# A minibinder for a tetracyclin repressor-like domain

A phenylalanine, the only aromatic residue at the site, sat on a helix among small and aliphatic neighbours. It belonged to our target, a tetracyclin repressor-like C-terminal domain-containing protein from Actinomycetes.

The target: MAGAPRAVDGLRAFLMAPVGDPDGVAAQRGCLLANSTCELVTSDDEVRAEARRVYEETTALVAECVTRAQAEGDLPGHADPVETARALLAAQHGLMFTGRSGLGVEVLARTAQTLASQLLGEPADR

The starting binder, 77 residues long: MRELIIAAARIAADEDEPFPPSLSPRLKELASMSEDELEEYLSDPAAILEFIAELQQAGITPISIREVVRRYRRRRQ

Predicted complex (target, then binder):
């Protein structure tokens, strides 16, 4: 693969991922294991602790990417990378929830574009 | 999260505990990599996030990967 991607492009792809599964059909299939254990998540301390670790690890990865995007000049250098990462993660999970509610691909895409613009800035002129 | 992705790749290579039926070619490629190759690949956070986005479009969320790995390890004990 020629050239490394810019960090902001990885952040945008992460945020926009739910738009590629607008009805949540693939997410429901992937969550079949999670759905079959949903009551275990609420009643199993080990599973709850693992879910928290996963969220924390994902936040750290996103924050590393935010820091790199700041160094590359694509995001403001004064923003807190961890706070930015938490906002991106919350937005991404909100898009997943909205898509599973059946609002349709056009609404989901517009919502995702609005969130990307507000959290990652406007795309530069081409 | 890197450890989780490595575990998911090893499980994908084990035909006894597959991920969802439509495994992406990318997951199969990761399953064929050595540990050194995986660590180099996973050193780039932008590449990791693009890969996570690909997994989520296939319906594989971070929580589902961890539960699959947890069940796999319990079976192997």
């Amino acid at each position: 693969m020629a050239g490394a991607p810019r960090a902001v492009d990885g952040l945008r792809a992460f945020l926009m991922a739910p738009v590629g599964d607008p009805d949540g059909v693939a997410a429901q299939r992937g969550c079949l294991l999670a759905n079959s254990t949903c009551e275990l998540v609420t009643s199993d301390d080990e599973v709850r602790a693992e879910a928290r670790r996963v969220y924390e690890e994902t936040t750290a990865l996103v924050a590393e990417c935010v820091t790199r995007a700041q160094a590359e000049g694509d995001l403001p250098g004064h923003a807190d990378p961890v706070e930015t990462a938490r906002a991106l993660l919350a937005a991404q999970h909100g898009l997943m929830f909205t898509g599973r509610s059946g609002l349709g691909v056009e609404v989901l895409a517009r919502t995702a574009q609005t969130l990307a613009s507000q959290l990652l800035g406007e795309p530069a002129d081409r | 999260m890197r450890e989780l992705i490595i575990a998911a790749a090893r499980i994908a290579a084990d035909e006894d505990e597959p991920f969802p039926p439509s495994l992406s070619p990318r997951l199969k490629e990761l399953a064929s990599m050595s540990e050194d190759e995986l660590e180099e690949y996973l050193s780039d956070p932008a590449a990791i996030l693009e890969f996570i986005a690909e997994l989520q479009q296939a319906g594989i969320t971070p929580i589902s990967i961890r539960e699959v790995v947890r069940r796999y390890r319990r079976r192997r004990q």

Every structure and binding effect here was computed, not measured. Each trial made substitutions in the baseline, the best binder so far.

## Helices 4 and 5

Trial 1 made A53M and Q56H in helix 4. The starting binder had no reliable pose, so the old contacts were unknown. The predicted effect on affinity was detrimental. The variant's pose was uncertain too, leaving the cause open.

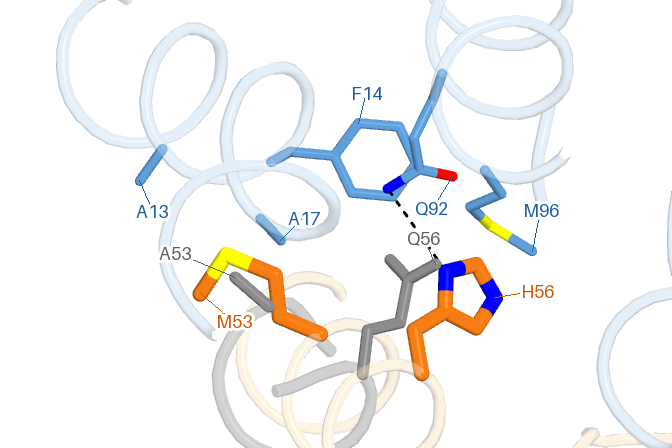
A53M and Q56H near target Phe14 and Gln92, with old side chains gray, new ones orange and target residues blue. In every panel, a dashed line is a polar contact in that particular model; the discussion ignores those that don't recur across predictions.

Trial 2 tried A58V in helix 4 and R66L in helix 5, again without known contacts. The model said the interface stayed about as strong. The added hydrophobicity brought no settled pose, and the baseline stood.

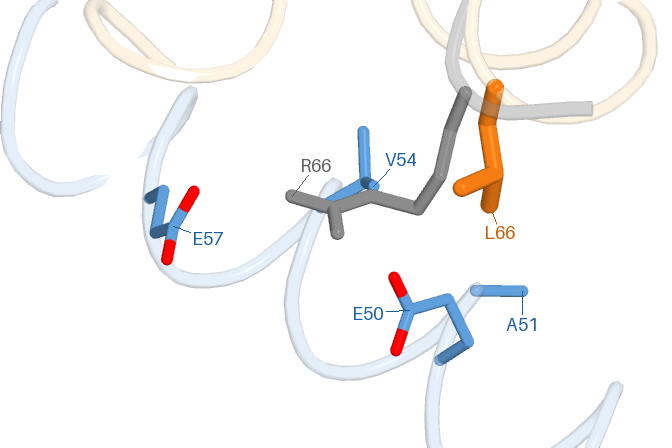
R66L near target Glu50, Val54 and Glu57.

Trial 3 put glycines into those helices with A53G and S64G, from the same unplaced start. Predicted binding fell. No dependable contacts emerged, though glycine's flexibility may have loosened the helices.

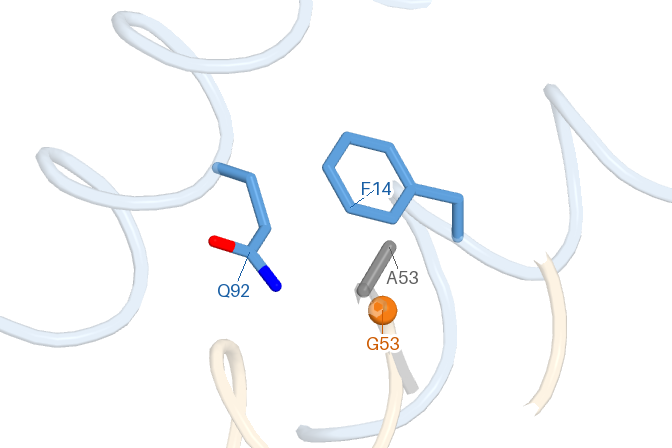
A53G near target Phe14 and Gln92, with the old binder laid onto the new pose.

Trial 4 made I63L and E67L in helix 5, where neither residue had established partners. The pair was expected to raise affinity and became the baseline. A pose emerged, with Leu63 against target Glu50, Ala51 and Val54, and Leu67 against that same glutamate. Leucine suits helices, and removing an acid beside another acid plausibly helped.

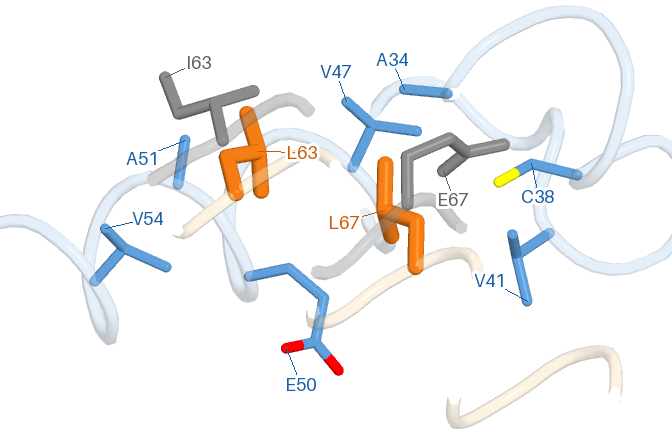
I63L and E67L near target Val47, Glu50, Ala51 and Val54.

Trial 5 combined I48L and P62K. Ile48 had rested on target Leu61, while Pro62 grazed target Val54. My read was a probable large loss of affinity. The pose became unreliable, perhaps because isoleucine's shape or proline's rigidity at the start of helix 5 mattered.

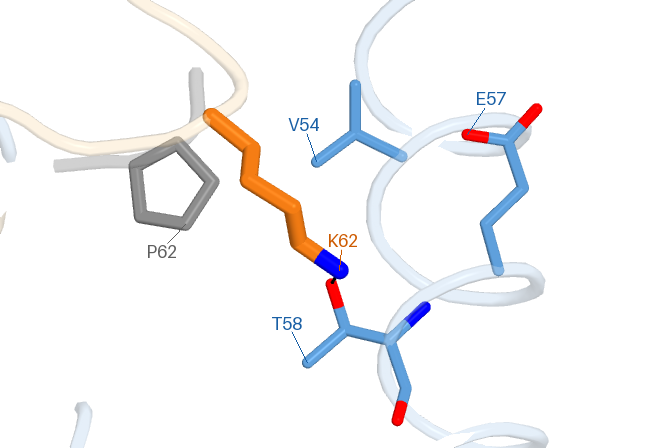
P62K near target Val54, Glu57 and Thr58.

## Helix 4 and its surroundings

Trial 6 brought S43A and Q56L. Ser43, in helix 3, had no lasting target contact, and Gln56 hydrogen-bonded to target Gln92. Next to the baseline, the variant was predicted to bind better, and it took over. Leu56 lay against target Ala17, a plausible nonpolar match. The pose also shifted, moving binder Arg66 away from the like charge of target Arg53, while binder Pro20 and Glu50 lost packing.

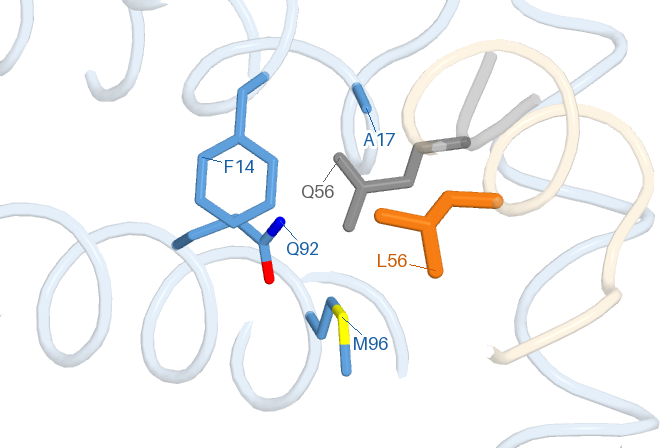
Q56L near target Phe14, Ala17, Gln92 and Met96.

Trial 7 made P25E, P45S and V68R, in helices 2, 4 and 5. Only Pro45 had steadily touched the target, at Glu64 and Cys65. The computed effect was beneficial, so all three were kept. Ser45 retained those partners, the other two stayed clear, and binder Arg66 approached target Arg53 again. These contacts did not explain the gain.

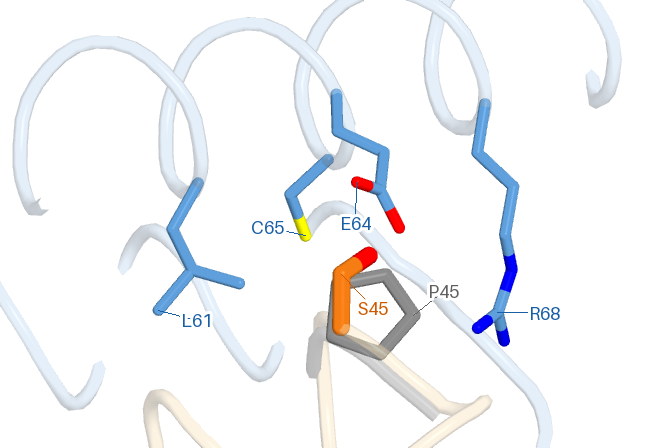
P45S near target Glu64 and Cys65.

Trial 8 paired L56Q with Q57A, replacing two residues that leaned on target Ala17. The model said this weakened the interface. Gln56 recovered its hydrogen bond to target Gln92, and Ala57 met target Gly20. As in trial 6, covering the target's alanine seemed worth more than that bond, although neither trial isolated position 56.

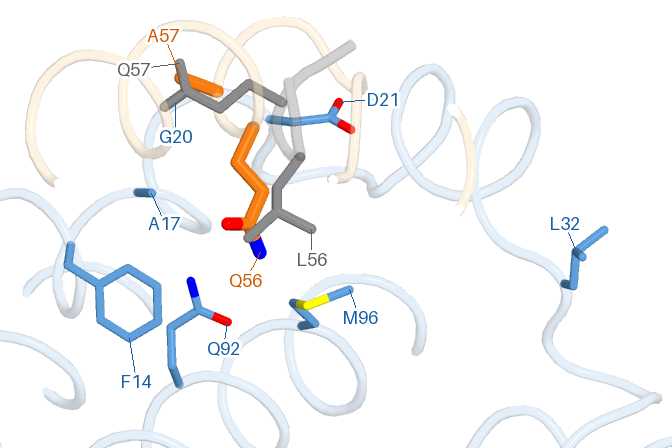
L56Q and Q57A near target Ala17, Gly20 and Gln92.

## The amino terminus, the loops and Arg66

Trial 9 introduced M1Y and R66F. Met1 had lain on target Thr58 and Leu61. Arg66, though near target Arg53, had touched target Val54 and formed salt bridges with target Glu50 and Glu57. Predicted binding dropped sharply, and no trustworthy pose remained. Phenylalanine could not supply those bridges, and tyrosine may have fitted less easily than flexible methionine.

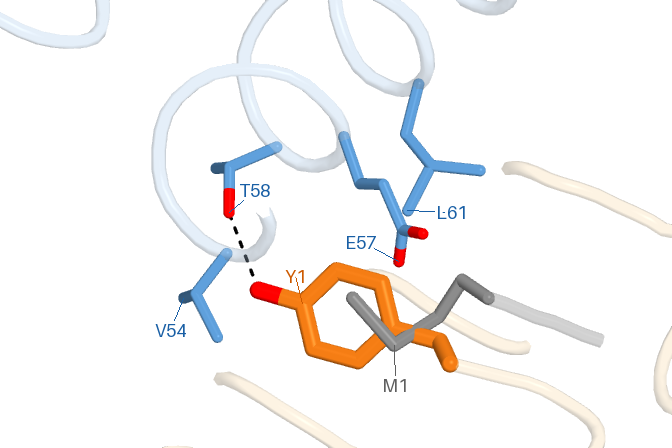
M1Y near target Thr58 and Leu61.

Trial 10 made R2M and G59V. Arg2, in helix 1, had paired with target Glu64, while the loop residue Gly59 had no steady partner. The substitutions were expected to lower affinity greatly. The pose dissolved, possibly through the missing charge or because the loop needed glycine's freedom.

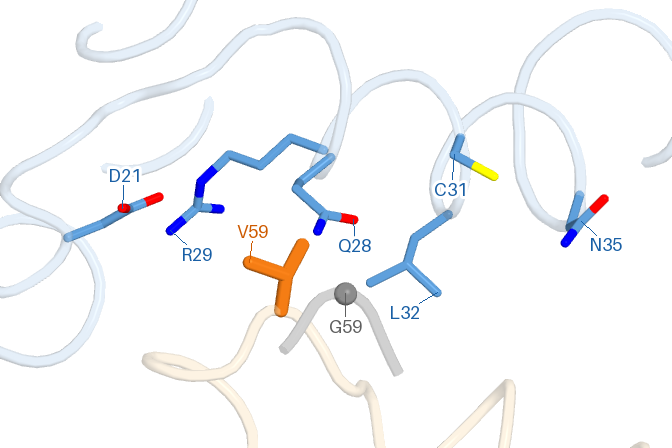
G59V near target Arg29, Leu32 and Asn35.

Trial 11 combined S45T, L49G and R66W. Ser45 had touched target Glu64 and Cys65, and Arg66 held its salt bridges. Leu49 had nestled among target Gly10, Leu11, Phe14, Leu61, Val62 and Cys65. My read was probably a steep loss of affinity. The model could no longer place the binder. Emptying a hydrophobic pocket and removing the bridging charge were both plausible causes.

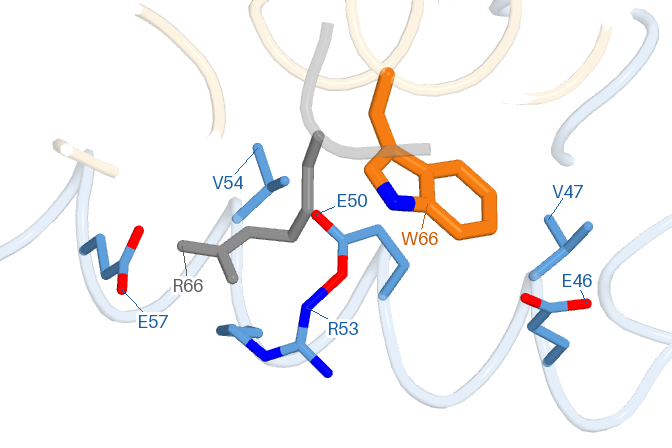
R66W near target Glu50, Arg53, Val54 and Glu57.

Trial 12 tried M1T and T61M. Met1 had covered target Thr58 and Leu61, and the loop residue Thr61 brushed target Asn35. Against the baseline, the variant was predicted to bind far worse. Met61 reached target Met96, but Thr1 only skimmed its partners, suggesting that threonine was too short there.

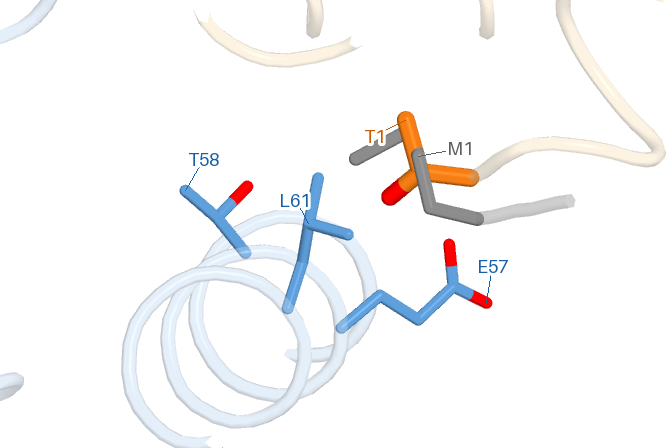
M1T near target Glu57, Thr58 and Leu61.

## Helix 5 and the acidic patch

Trial 13 made L63I and L67R. Both leucines had pressed on target Glu50, with Leu63 also on target Ala51 and Val54, and Leu67 on target Val47. The modelled effect was strongly detrimental. Ile63 lost the glutamate, while Arg67 lost Val47 and merely grazed the glutamate. Despite the nearby acid, this spot apparently favored snug nonpolar packing.

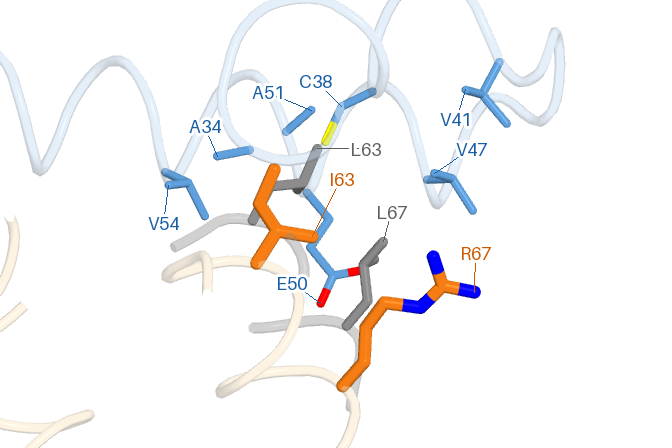
L63I and L67R near target Val47, Glu50, Ala51 and Val54.

Trial 14 brought I60E and R70H. Ile60, in a loop, had no persistent contact, whereas Arg70 formed salt bridges with target Glu46 and Glu50. The model said the interface weakened. His70 kept only packing and a hydrogen bond with Glu46, probably being too short and too weakly charged to span both acids. Binder Glu60 brushed target Leu33, and binder Met1 slipped off target Thr58.

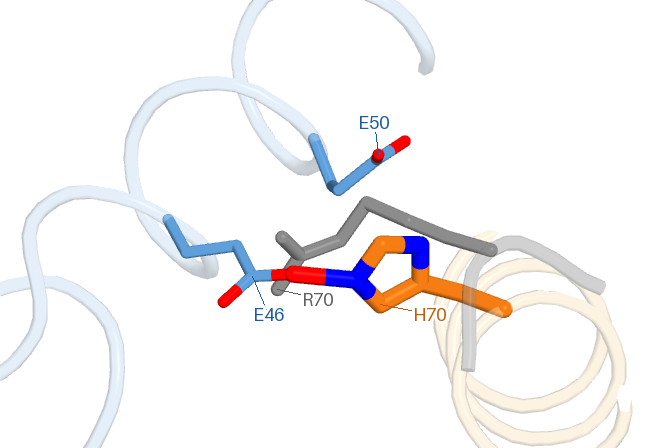
R70H near target Glu46 and Glu50.

## Helix 4 and the target's amino terminus

Trial 15 made E50I and E54D in helix 4. The binder's Glu50 had hovered by target Ala2, Ala4, Asp9, Gly10 and Ala13, and its Glu54 had no steady partner. Predicted binding rose, giving a new baseline. Ile50 settled on target Pro5 and Gly10, binder Ala46 also gained Pro5, and Asp54 stayed clear. Isoleucine likely suited this nonpolar surface better than an acid near Asp9.

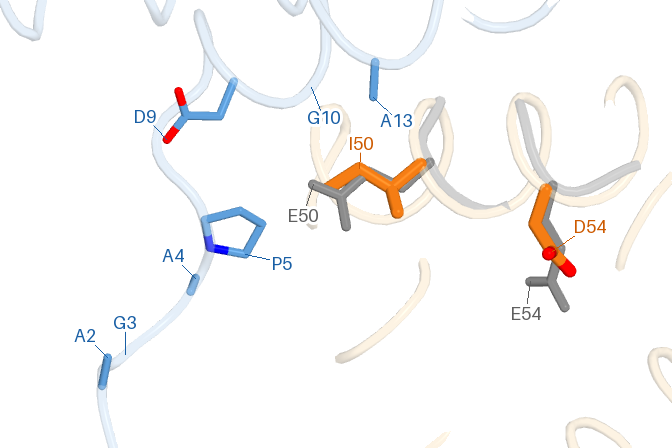
E50I and E54D near target Pro5, Asp9 and Gly10.

Trial 16 combined A46G, A47K and Q57A. Ala46 had sat on target Pro5, Ala47 grazed it, and Gln57 rested on target Ala17. The set was expected to lower affinity. Lys47 packed against the proline, but Gly46 and Ala57 made only glancing contacts. Binder Leu56 gained target Phe14, while binder Arg70 lost packing on its glutamates. Trimming side chains may have cost more than the new contacts repaid.

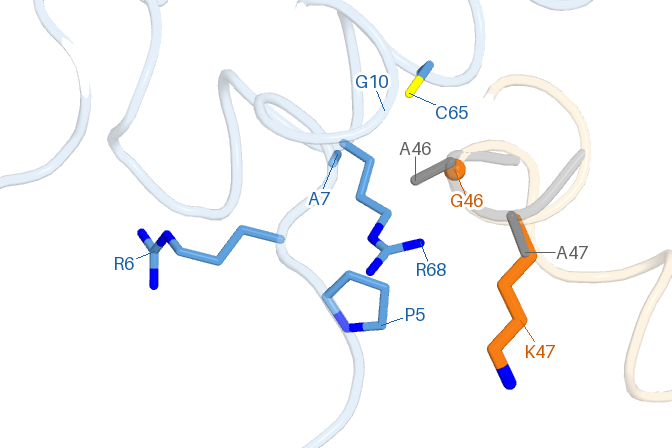
A46G and A47K near target Pro5, Gly10 and Cys65.

Trial 17 made D44A, A46Y and L49Y. Asp44, in a loop, had formed a salt bridge with target Arg68, Ala46 touched target Pro5, and Leu49 filled the pocket beside target Phe14. My read was a probable heavy loss of affinity. No credible pose survived. The tyrosines may have crowded the interface, and alanine could not keep the bridge.

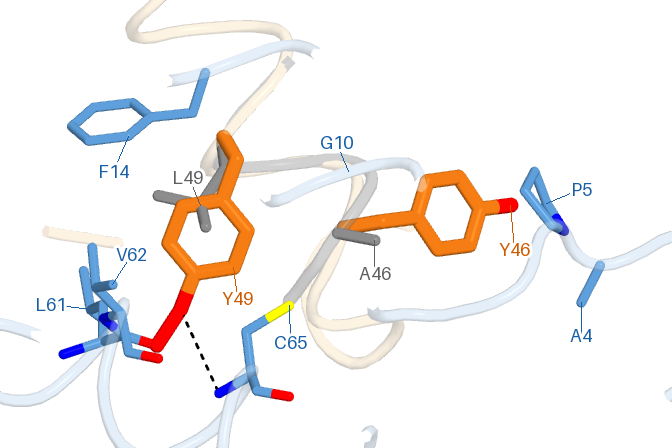
A46Y and L49Y near target Pro5, Phe14 and Leu61.

## The whole interface

The best design came from trial 15 and carried I63L, E67L, S43A, Q56L, P25E, P45S, V68R, E50I and E54D. It had a confident pose and was predicted to bind far better than the start.

Its sequence: MRELIIAAARIAADEDEPFPPSLSERLKELASMSEDELEEYLADSAAILIFIADLLQAGITPLSIRLRVRRYRRRRQ

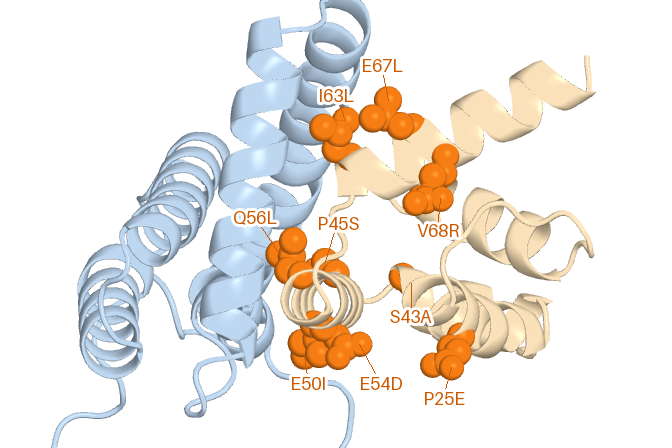
The final complex, with the target pale blue, the binder pale orange and side chains differing from the start as orange spheres.

So what did this target want? Substitutions always came in groups, so each preference remained an inference. The predictions favored a nonpolar face on helix 4, with Leu49 in the pocket by target Phe14, Ile48 on target Leu61, Ala46 and Ile50 on target Pro5, and Leu56 on target Ala17 and Met96. They also favored a long, flexible Met1, and leucines at 63 and 67 against the target helix bearing Val47 and Val54.

Around that packing, they favored complementary charges: binder Arg66, Arg70 and Arg74 facing target Glu46, Glu50 and Glu57, binder Arg2 facing target Glu64, and binder Asp44 facing target Arg68. They argued against removing those charges, putting glycine or bulky aromatics in the packed face of helix 4, and placing a charged side chain at binder position 67.